# Substitutions in a minibinder against a CHRD domain-containing protein

The starting design was an 87-residue minibinder that laid two helices against a CHRD domain-containing protein from Alphaproteobacteria. Nothing was measured at the bench: all structures and effects on binding came from computation.

Target sequence: MVFAALVGATALAGCATVEETAVQATTTTYTAQLTGAQEVGGGDPDGSATAEVSVAKNLDRVCYNVHDIQGIGPITGAHIHRGAMGENGPPVITLEKAPEGGFQGCVGAPEWLQDAMKANFTDYYVNLHTGEYPNGAIRGQLGM

Starting binder: SKEEILMFIKELLKDFDFDEYDEDSEDYKKAREQFVWTMKQQWGAEDEDALIEFFEKIVKAKLSGTFDEDKIKDELEKYLGPNYKYP

Computed backbone of the complex, before any changes:
């Protein structure tokens, strides 16, 4: 099945072209602005970061990129959690450190998780943990 | 942490409206799938059969009104396997 592409793919009928078009048509990218003030109970007031989270339903993947990380100490963990603004919730995706810094990669995510994230994206947040802030140094909810 | 695992279990039970234990129902199968996947992904569980058994216990306890958060937390290592890394 060929999904209708948002960009109206006119590419050749090659497998790579169809696959790329299908991914673009089903991929939604959310952004988050991470700050200490968004952590419940308070985080690192000096900290900031930006995150993109892409939900690629037809490839059963969630991809992430946390970058421009500033003002926090050594990071001990990074996650996407399910939780509304002002509330803590369980982690659903562990983010892997990129070789060059930050957190970048993809994780296999079943259809039910992708559907939940797309339907309720503002109930998911990205956070970074440090030794000084083990419950979370900076946090941001997913937005469009 | 055991608290994060419990938060996940409680959210999962809220997402699904079980009115009876029925391992063949679509709702039960979907909830079990989410439980197994998340426990493996987030907390390093390796033994799917143990997780399935644990989920069955959790659902039956919920339905019978005997759901006990402290008991579930105390039993986590029994069902997660010997290589579970306790955060």
């Amino acid at each position: 099945m060929v999904f209708a592409a948002l960009v109206g793919a006119t590419a050749l009928a090659g497998c790579a072209t169809v696959e790329e078009t299908a991914v673009q048509a089903t991929t939604t990218t959310y952004t988050a602005q991470l700050t200490g003030a968004q952590e419940v109970g308070g985080g690192d007031p000096d900290g900031s970061a930006t995150a993109e989270v892409s939900v690629a339903k037809n490839l059963d993947r969630v991809c992430y990129n946390v970058h421009d990380i500033q003002g926090i100490g050594p990071i001990t963990g990074a996650h996407i959690h399910r939780g509304a603004m002002g509330e803590n919730g369980p982690p659903v995706i562990t983010l892997e450190k990129a070789p060059e810094g930050g957190f970048q990669g993809c994780v296999g995510a079943p259809e039910w998780l992708q559907d939940a994230m797309k339907a309720n994206f503002t109930d998911y947040y990205v956070n970074l943990h440090t030794g000084e802030y083990p419950n979370g140094a900076i946090r941001g909810q997913l937005g469009m | 942490s055991k608290e994060e695992i419990l938060m996940f279990i409680k959210e999962l039970l809220k997402d699904f409206d079980f009115d009876e234990y029925d391992e063949d129902s679509e709702d039960y199968k979907k909830a079990r799938e989410q439980f197994v996947w998340t426990m493996k992904q987030q907390w390093g569980a390796e033994d799917e059969d143990a997780l399935i058994e644990f989920f069955e216990k959790i659902v039956k306890a919920k339905l019978s009104g005997t759901f006990d958060e402290d008991k579930i937390k105390d039993e986590l290592e029994k069902y997660l396997g010997p290589n579970y890394k306790y955060p």

On the binder's first helix, Glu4, Met7 and Phe8 covered the target's Gly89–Pro90–Pro91 loop, while Asp15 formed a salt bridge with target Arg82. On the second helix, Glu33, Gln34 and Trp37 gathered around target Trp112. Further along, binder Gln42 lay against the target strand running from Val92 to Thr94, and binder Trp43 touched Pro91.

## Round 1: E11M

Predicted affinity increased with E11M, in the first helix. Glu11 had only grazed target Arg82, whereas methionine rested against both Arg82 and Pro90. A flexible, nonpolar side chain probably suited the proline ring and the aliphatic stem of the arginine better than a carboxylate did. This design became the reference, the best so far and the basis for the next substitution.

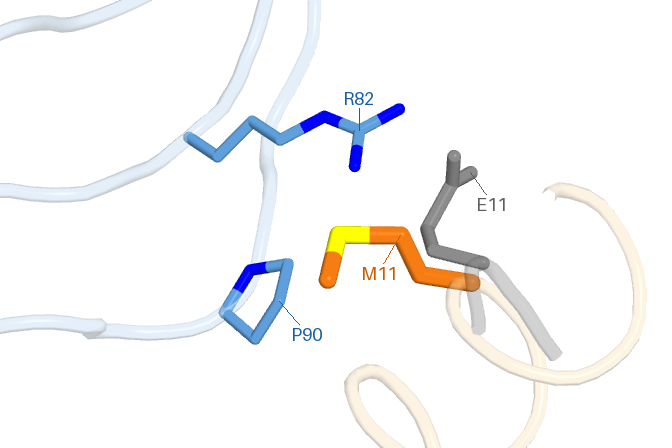
E11M beside target Arg82 and Pro90, with the old side chain in gray, the new one in orange and target residues in blue. These views use one predicted model apiece and draw its polar contacts as dashes; the text counts only contacts that most of the models share.

## Round 2: Q42F

Q42F, in the second helix, caused a large decrease in predicted affinity. Gln42 had contacted target Pro91, Val92 and Ile93, with hydrogen bonds to the Val92 backbone and to Thr94. Phenylalanine touched the same three residues but made neither bond. The likely trouble was a bulky, rigid ring that left this position with no polar attachment to the strand.

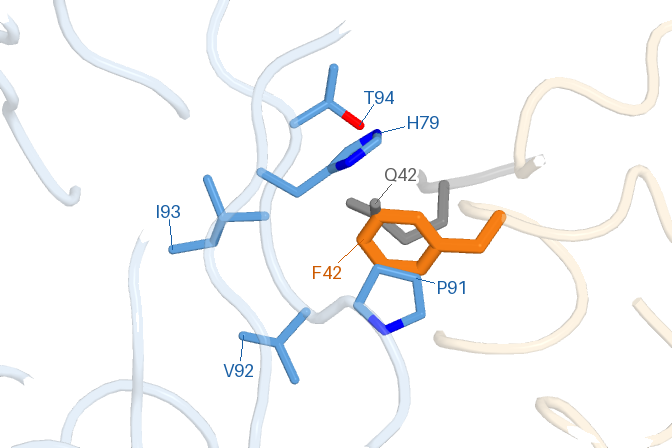
Q42F with target His79 and the stretch from Pro91 to Thr94.

## Round 3: D15Y

Predicted affinity also fell steeply with D15Y, in the first helix. Asp15 had paired with target Arg82, and the tyrosine variant could not be placed on the target with confidence. Losing the negative charge was a plausible cause, perhaps compounded by the size of the ring.

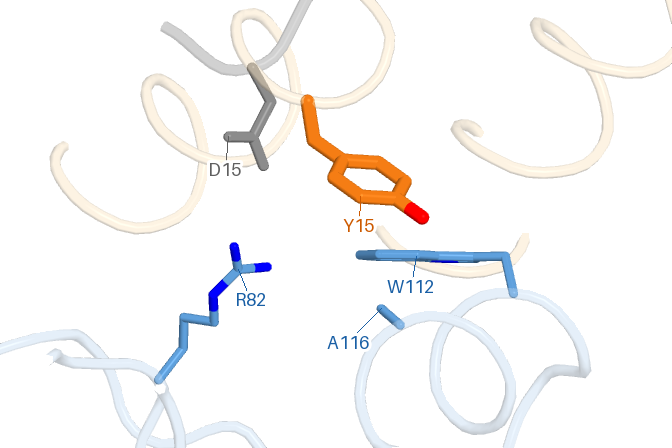
D15Y with target Arg82, Trp112 and Ala116.

## Round 4: D15N

D15N decreased predicted affinity, though less severely than tyrosine had. The salt bridge to target Arg82 disappeared, and Asn15 found no consistent partner. Since asparagine is nearly the shape of aspartate but neutral, this was good evidence that the charge itself mattered. The reference kept Asp15.

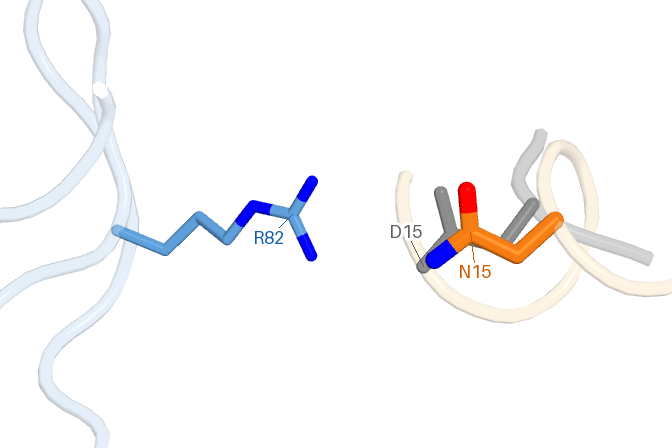
D15N and target Arg82.

## Round 5: Q34N

Shortening a second-helix side chain by Q34N lowered predicted affinity. Asn34 still touched target Trp112, as glutamine had, but its neighbours rearranged. Binder Phe16 gained contact with Trp112, while binder Trp37 lost that contact and picked up target Ala109. The longer glutamine may have helped keep the two tryptophans together, and it was retained.

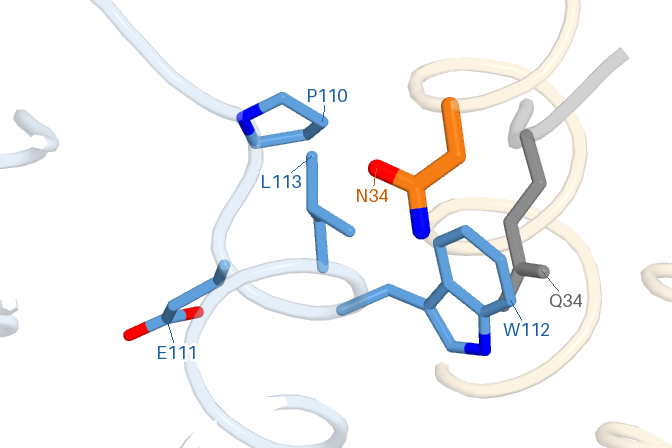
Q34N near target Pro110, Glu111, Trp112 and Leu113.

## Round 6: W37I

With W37I, predicted affinity dropped far below that of the reference. Binder Trp37 had spanned target Pro110, Trp112 and Leu113, and no reliable binding arrangement emerged for the variant. Isoleucine is hydrophobic too, but it presumably lacked the reach and broad, flat face needed to cover that patch.

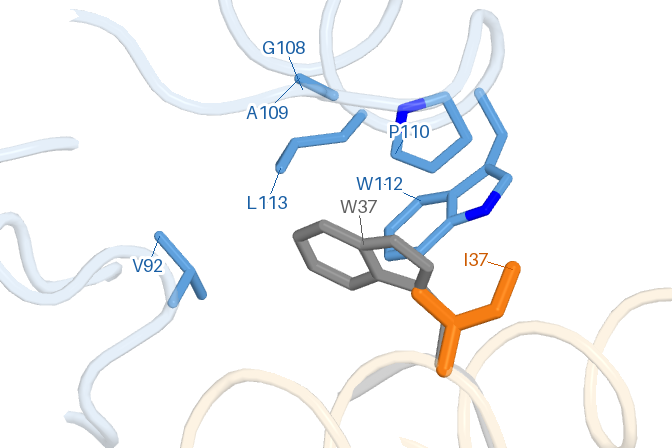
W37I laid onto the earlier design's pose, with target residues including Pro110, Trp112 and Leu113.

## Round 7: D27E

D27E left predicted affinity essentially unchanged. Neither aspartate nor glutamate made a lasting target contact from this position in the second helix, so an extra methylene with the same charge apparently had little to act on. The substitution was not carried forward.

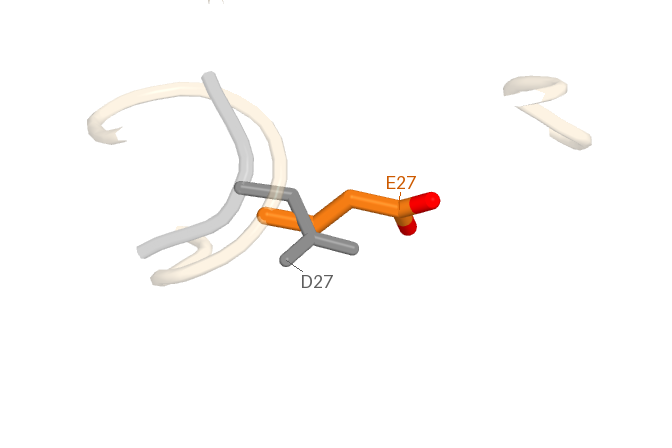
D27E, with no target residue near enough to be drawn.

## Round 8: D15P

A large decrease in predicted affinity followed D15P. The carboxylate that had paired with target Arg82 was gone, and the binder's placement became uncertain. Proline also lacks a backbone amide hydrogen and may have disturbed the first helix, adding a structural cost to the loss of charge.

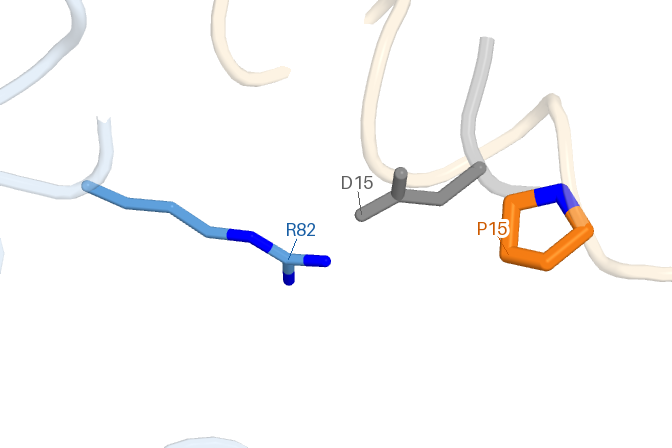
D15P and target Arg82.

## Round 9: E4L

Predicted affinity held about steady with E4L, near the start of the first helix. Leucine leaned on target Pro91 just as glutamate had. Greater hydrophobicity without any new partner seemed to offer little, and the reference stayed as it was.

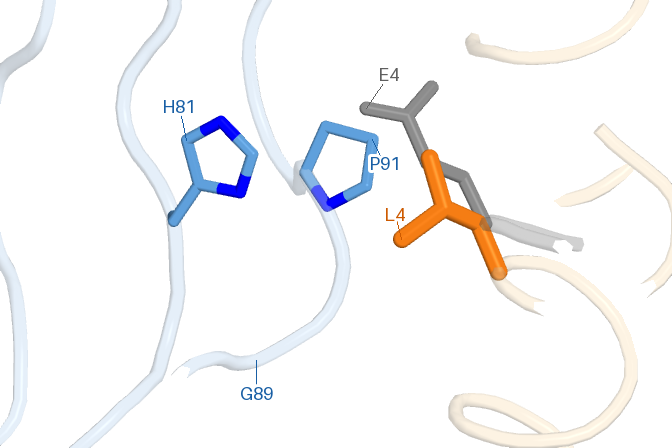
E4L with target His81, Gly89 and Pro91.

## Round 10: E4W

At the same position, E4W increased predicted affinity. Tryptophan kept the contact with target Pro91 and extended to His81 and Gly89. Glycine leaves its backbone exposed, so a flat indole can lie close to it while also meeting nearby rings. The comparison with leucine suggested that reach and shape earned the gain. Trp4 joined Met11 in the reference.

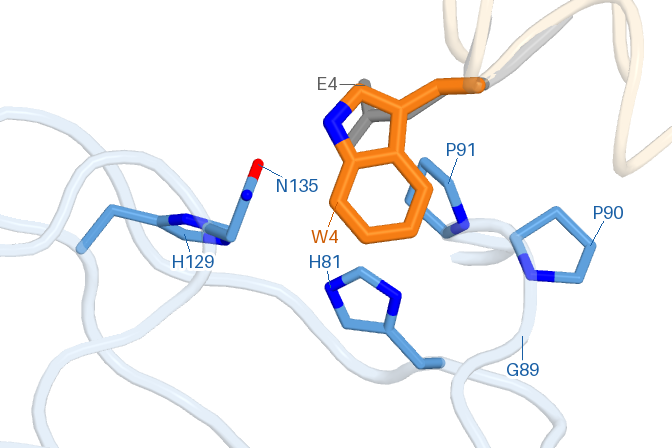
E4W among target His81, Gly89, Pro90, Pro91, His129 and Asn135.

## Round 11: F8P

F8P sharply decreased predicted affinity. Like phenylalanine, Pro8 touched target Pro90, but the binder shifted. Its Trp4 left target Pro91, and its Gln42 lost both packing and the backbone hydrogen bond at target Val92.

In the shifted arrangement, binder Trp37 bonded to the Val92 backbone, and binder Thr38 and Gln41 met Pro90 and Pro91, respectively. These contacts evidently did not compensate. A proline within the first helix probably distorted the segment that presented several interface side chains.

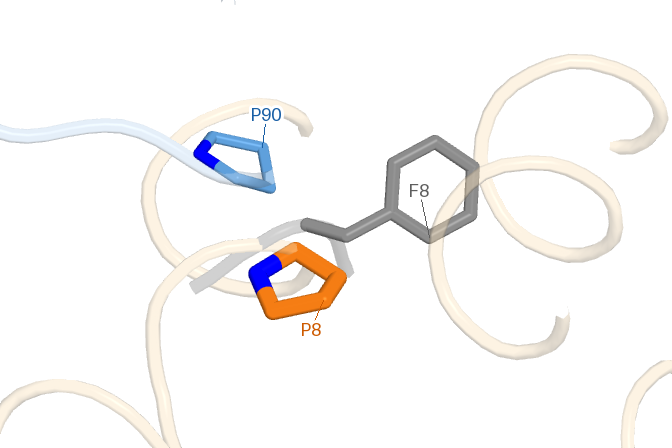
F8P and target Pro90.

## Round 12: W37I

W37I was tried again, now with Trp4 present, and predicted affinity again decreased greatly. Without the indole that had covered target Pro110, Trp112 and Leu113, the complex could not be confidently modelled. The added packing at position 4 apparently could not replace it.

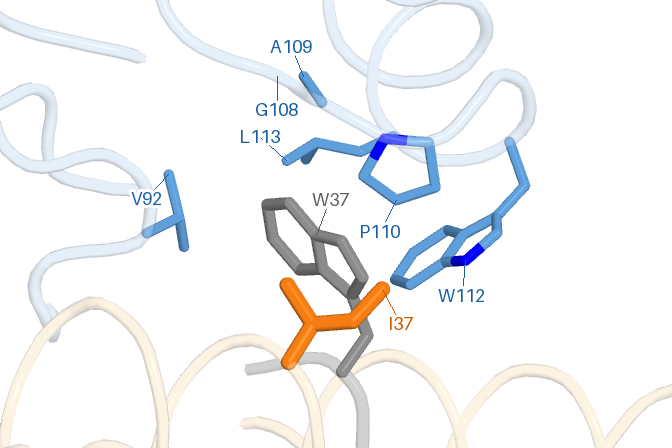
W37I with target Val92, Gly108, Ala109, Pro110, Trp112 and Leu113.

## Round 13: F8W

Enlarging the ring through F8W reduced predicted affinity. Trp8 kept phenylalanine's contact with target Pro90, but binder Met7 lost target Asn88 and binder Gln42 lost Pro91. In exchange, Gln42 bonded to the target's Thr94 backbone and binder Pro87 reached target His79. The larger ring may have nudged its neighbours off the loop, although these mixed changes gave no clear explanation.

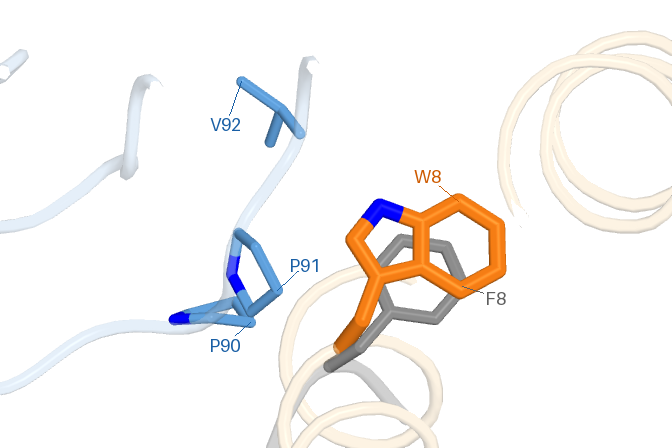
F8W beside target Pro90, Pro91 and Val92.

## Round 14: W37T

Predicted affinity decreased heavily with W37T. Threonine only brushed target Pro110 and Trp112 and no longer reached Leu113. The binder moved, bringing its Phe8 and Thr38 to Trp112 and its Gln41 to Pro110. Meanwhile, binder Asp15 lost its salt bridge, and Gln42 lost its Pro91 contact and its bond to the Val92 backbone. Together with the isoleucine results, this suggested that Trp37 held the whole interface in register.

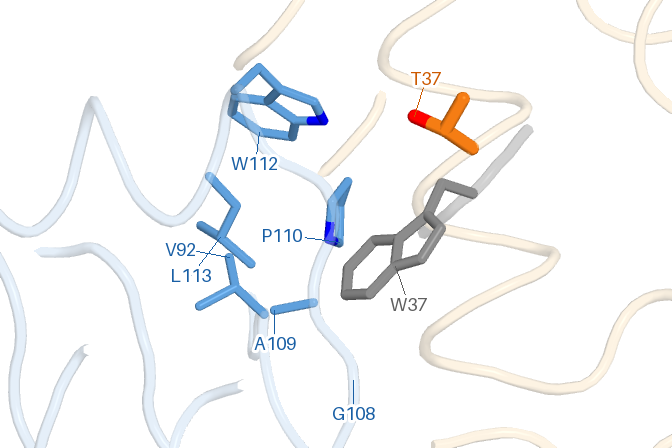
W37T with target residues including Val92, Pro110, Trp112 and Leu113.

## Round 15: Q42V

Q42V raised predicted affinity and was carried into the reference. Valine preserved the packing against target Pro91, Val92 and Ile93. The hydrogen bond to Val92 was lost, but Val42 bonded to target Thr94 through its own backbone. Next door, binder Gln41 now lay against Ile93 and Thr94 and hydrogen-bonded to the Thr94 backbone.

Phenylalanine had removed the same side-chain amide with the opposite result, so the amide itself was dispensable. The compact valine plausibly let the helix settle against the strand and form other hydrogen bonds, where the larger ring did not.

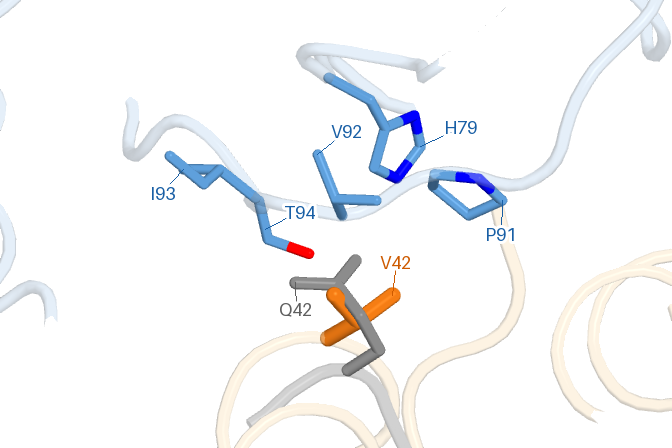
Q42V with target His79, Pro91, Val92, Ile93 and Thr94.

## Round 16: K85I

K85I, in the binder's C-terminal loop, made no appreciable difference to predicted affinity. Lys85 had formed a salt bridge with target Glu96, whereas isoleucine had no persistent contact. An ion pair on a mobile tail may gain little over leaving both charges in water. The reference retained lysine.

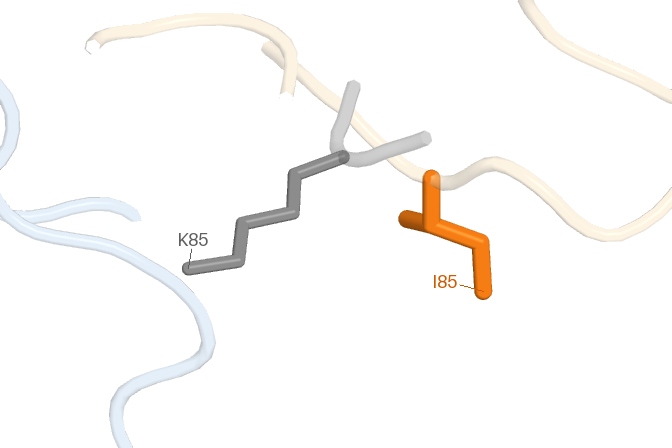
K85I, with the old binder laid onto the new pose and no target residue close enough to be drawn.

## The design with E4W, E11M and Q42V

The best design was the one from round 15, combining E4W, E11M and Q42V. Its predicted affinity was far higher than that of the starting design, and its interface was modelled with confidence.

Final binder: SKEWILMFIKMLLKDFDFDEYDEDSEDYKKAREQFVWTMKQVWGAEDEDALIEFFEKIVKAKLSGTFDEDKIKDELEKYLGPNYKYP

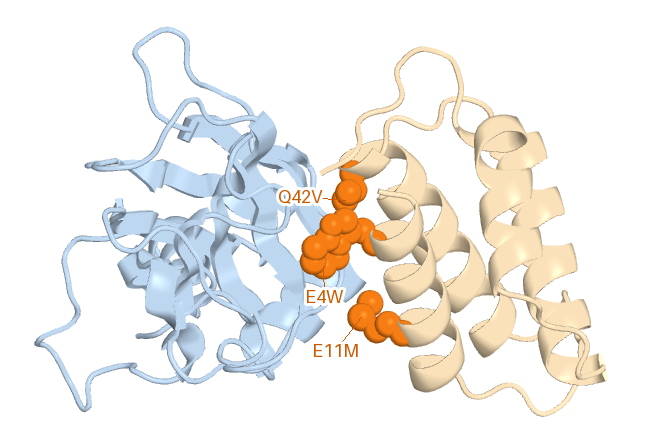
The whole final complex, with the target in pale blue, the binder in pale orange and the side chains from E4W, E11M and Q42V as orange spheres.

## What this target wants from a binder

The predictions favored broad nonpolar coverage of the target's Asn88–Pro91 loop. On the binder, that meant tryptophan at position 4, which also reached target His81 and Asn135, phenylalanine at 8, and methionine at 11. Binder Met7 and Trp43 completed this cover but were never varied.

On either side, the predictions favored a negative charge at binder position 15, facing target Arg82, and a large aromatic at 37, against target Pro110, Trp112 and Leu113, with glutamine preferred over asparagine at 34. Along the target's Val92–Thr94 strand, they favored a compact valine at 42, with hydrogen bonds supplied by its backbone and by binder Gln41.

They argued against proline at 8 or 15, a neutral residue at 15, a smaller side chain at 37, and oversized rings at 8 or 42. The substitutions at 27 and 85 left predicted affinity about the same, so of the two salt bridges, the one to protect was that with target Arg82.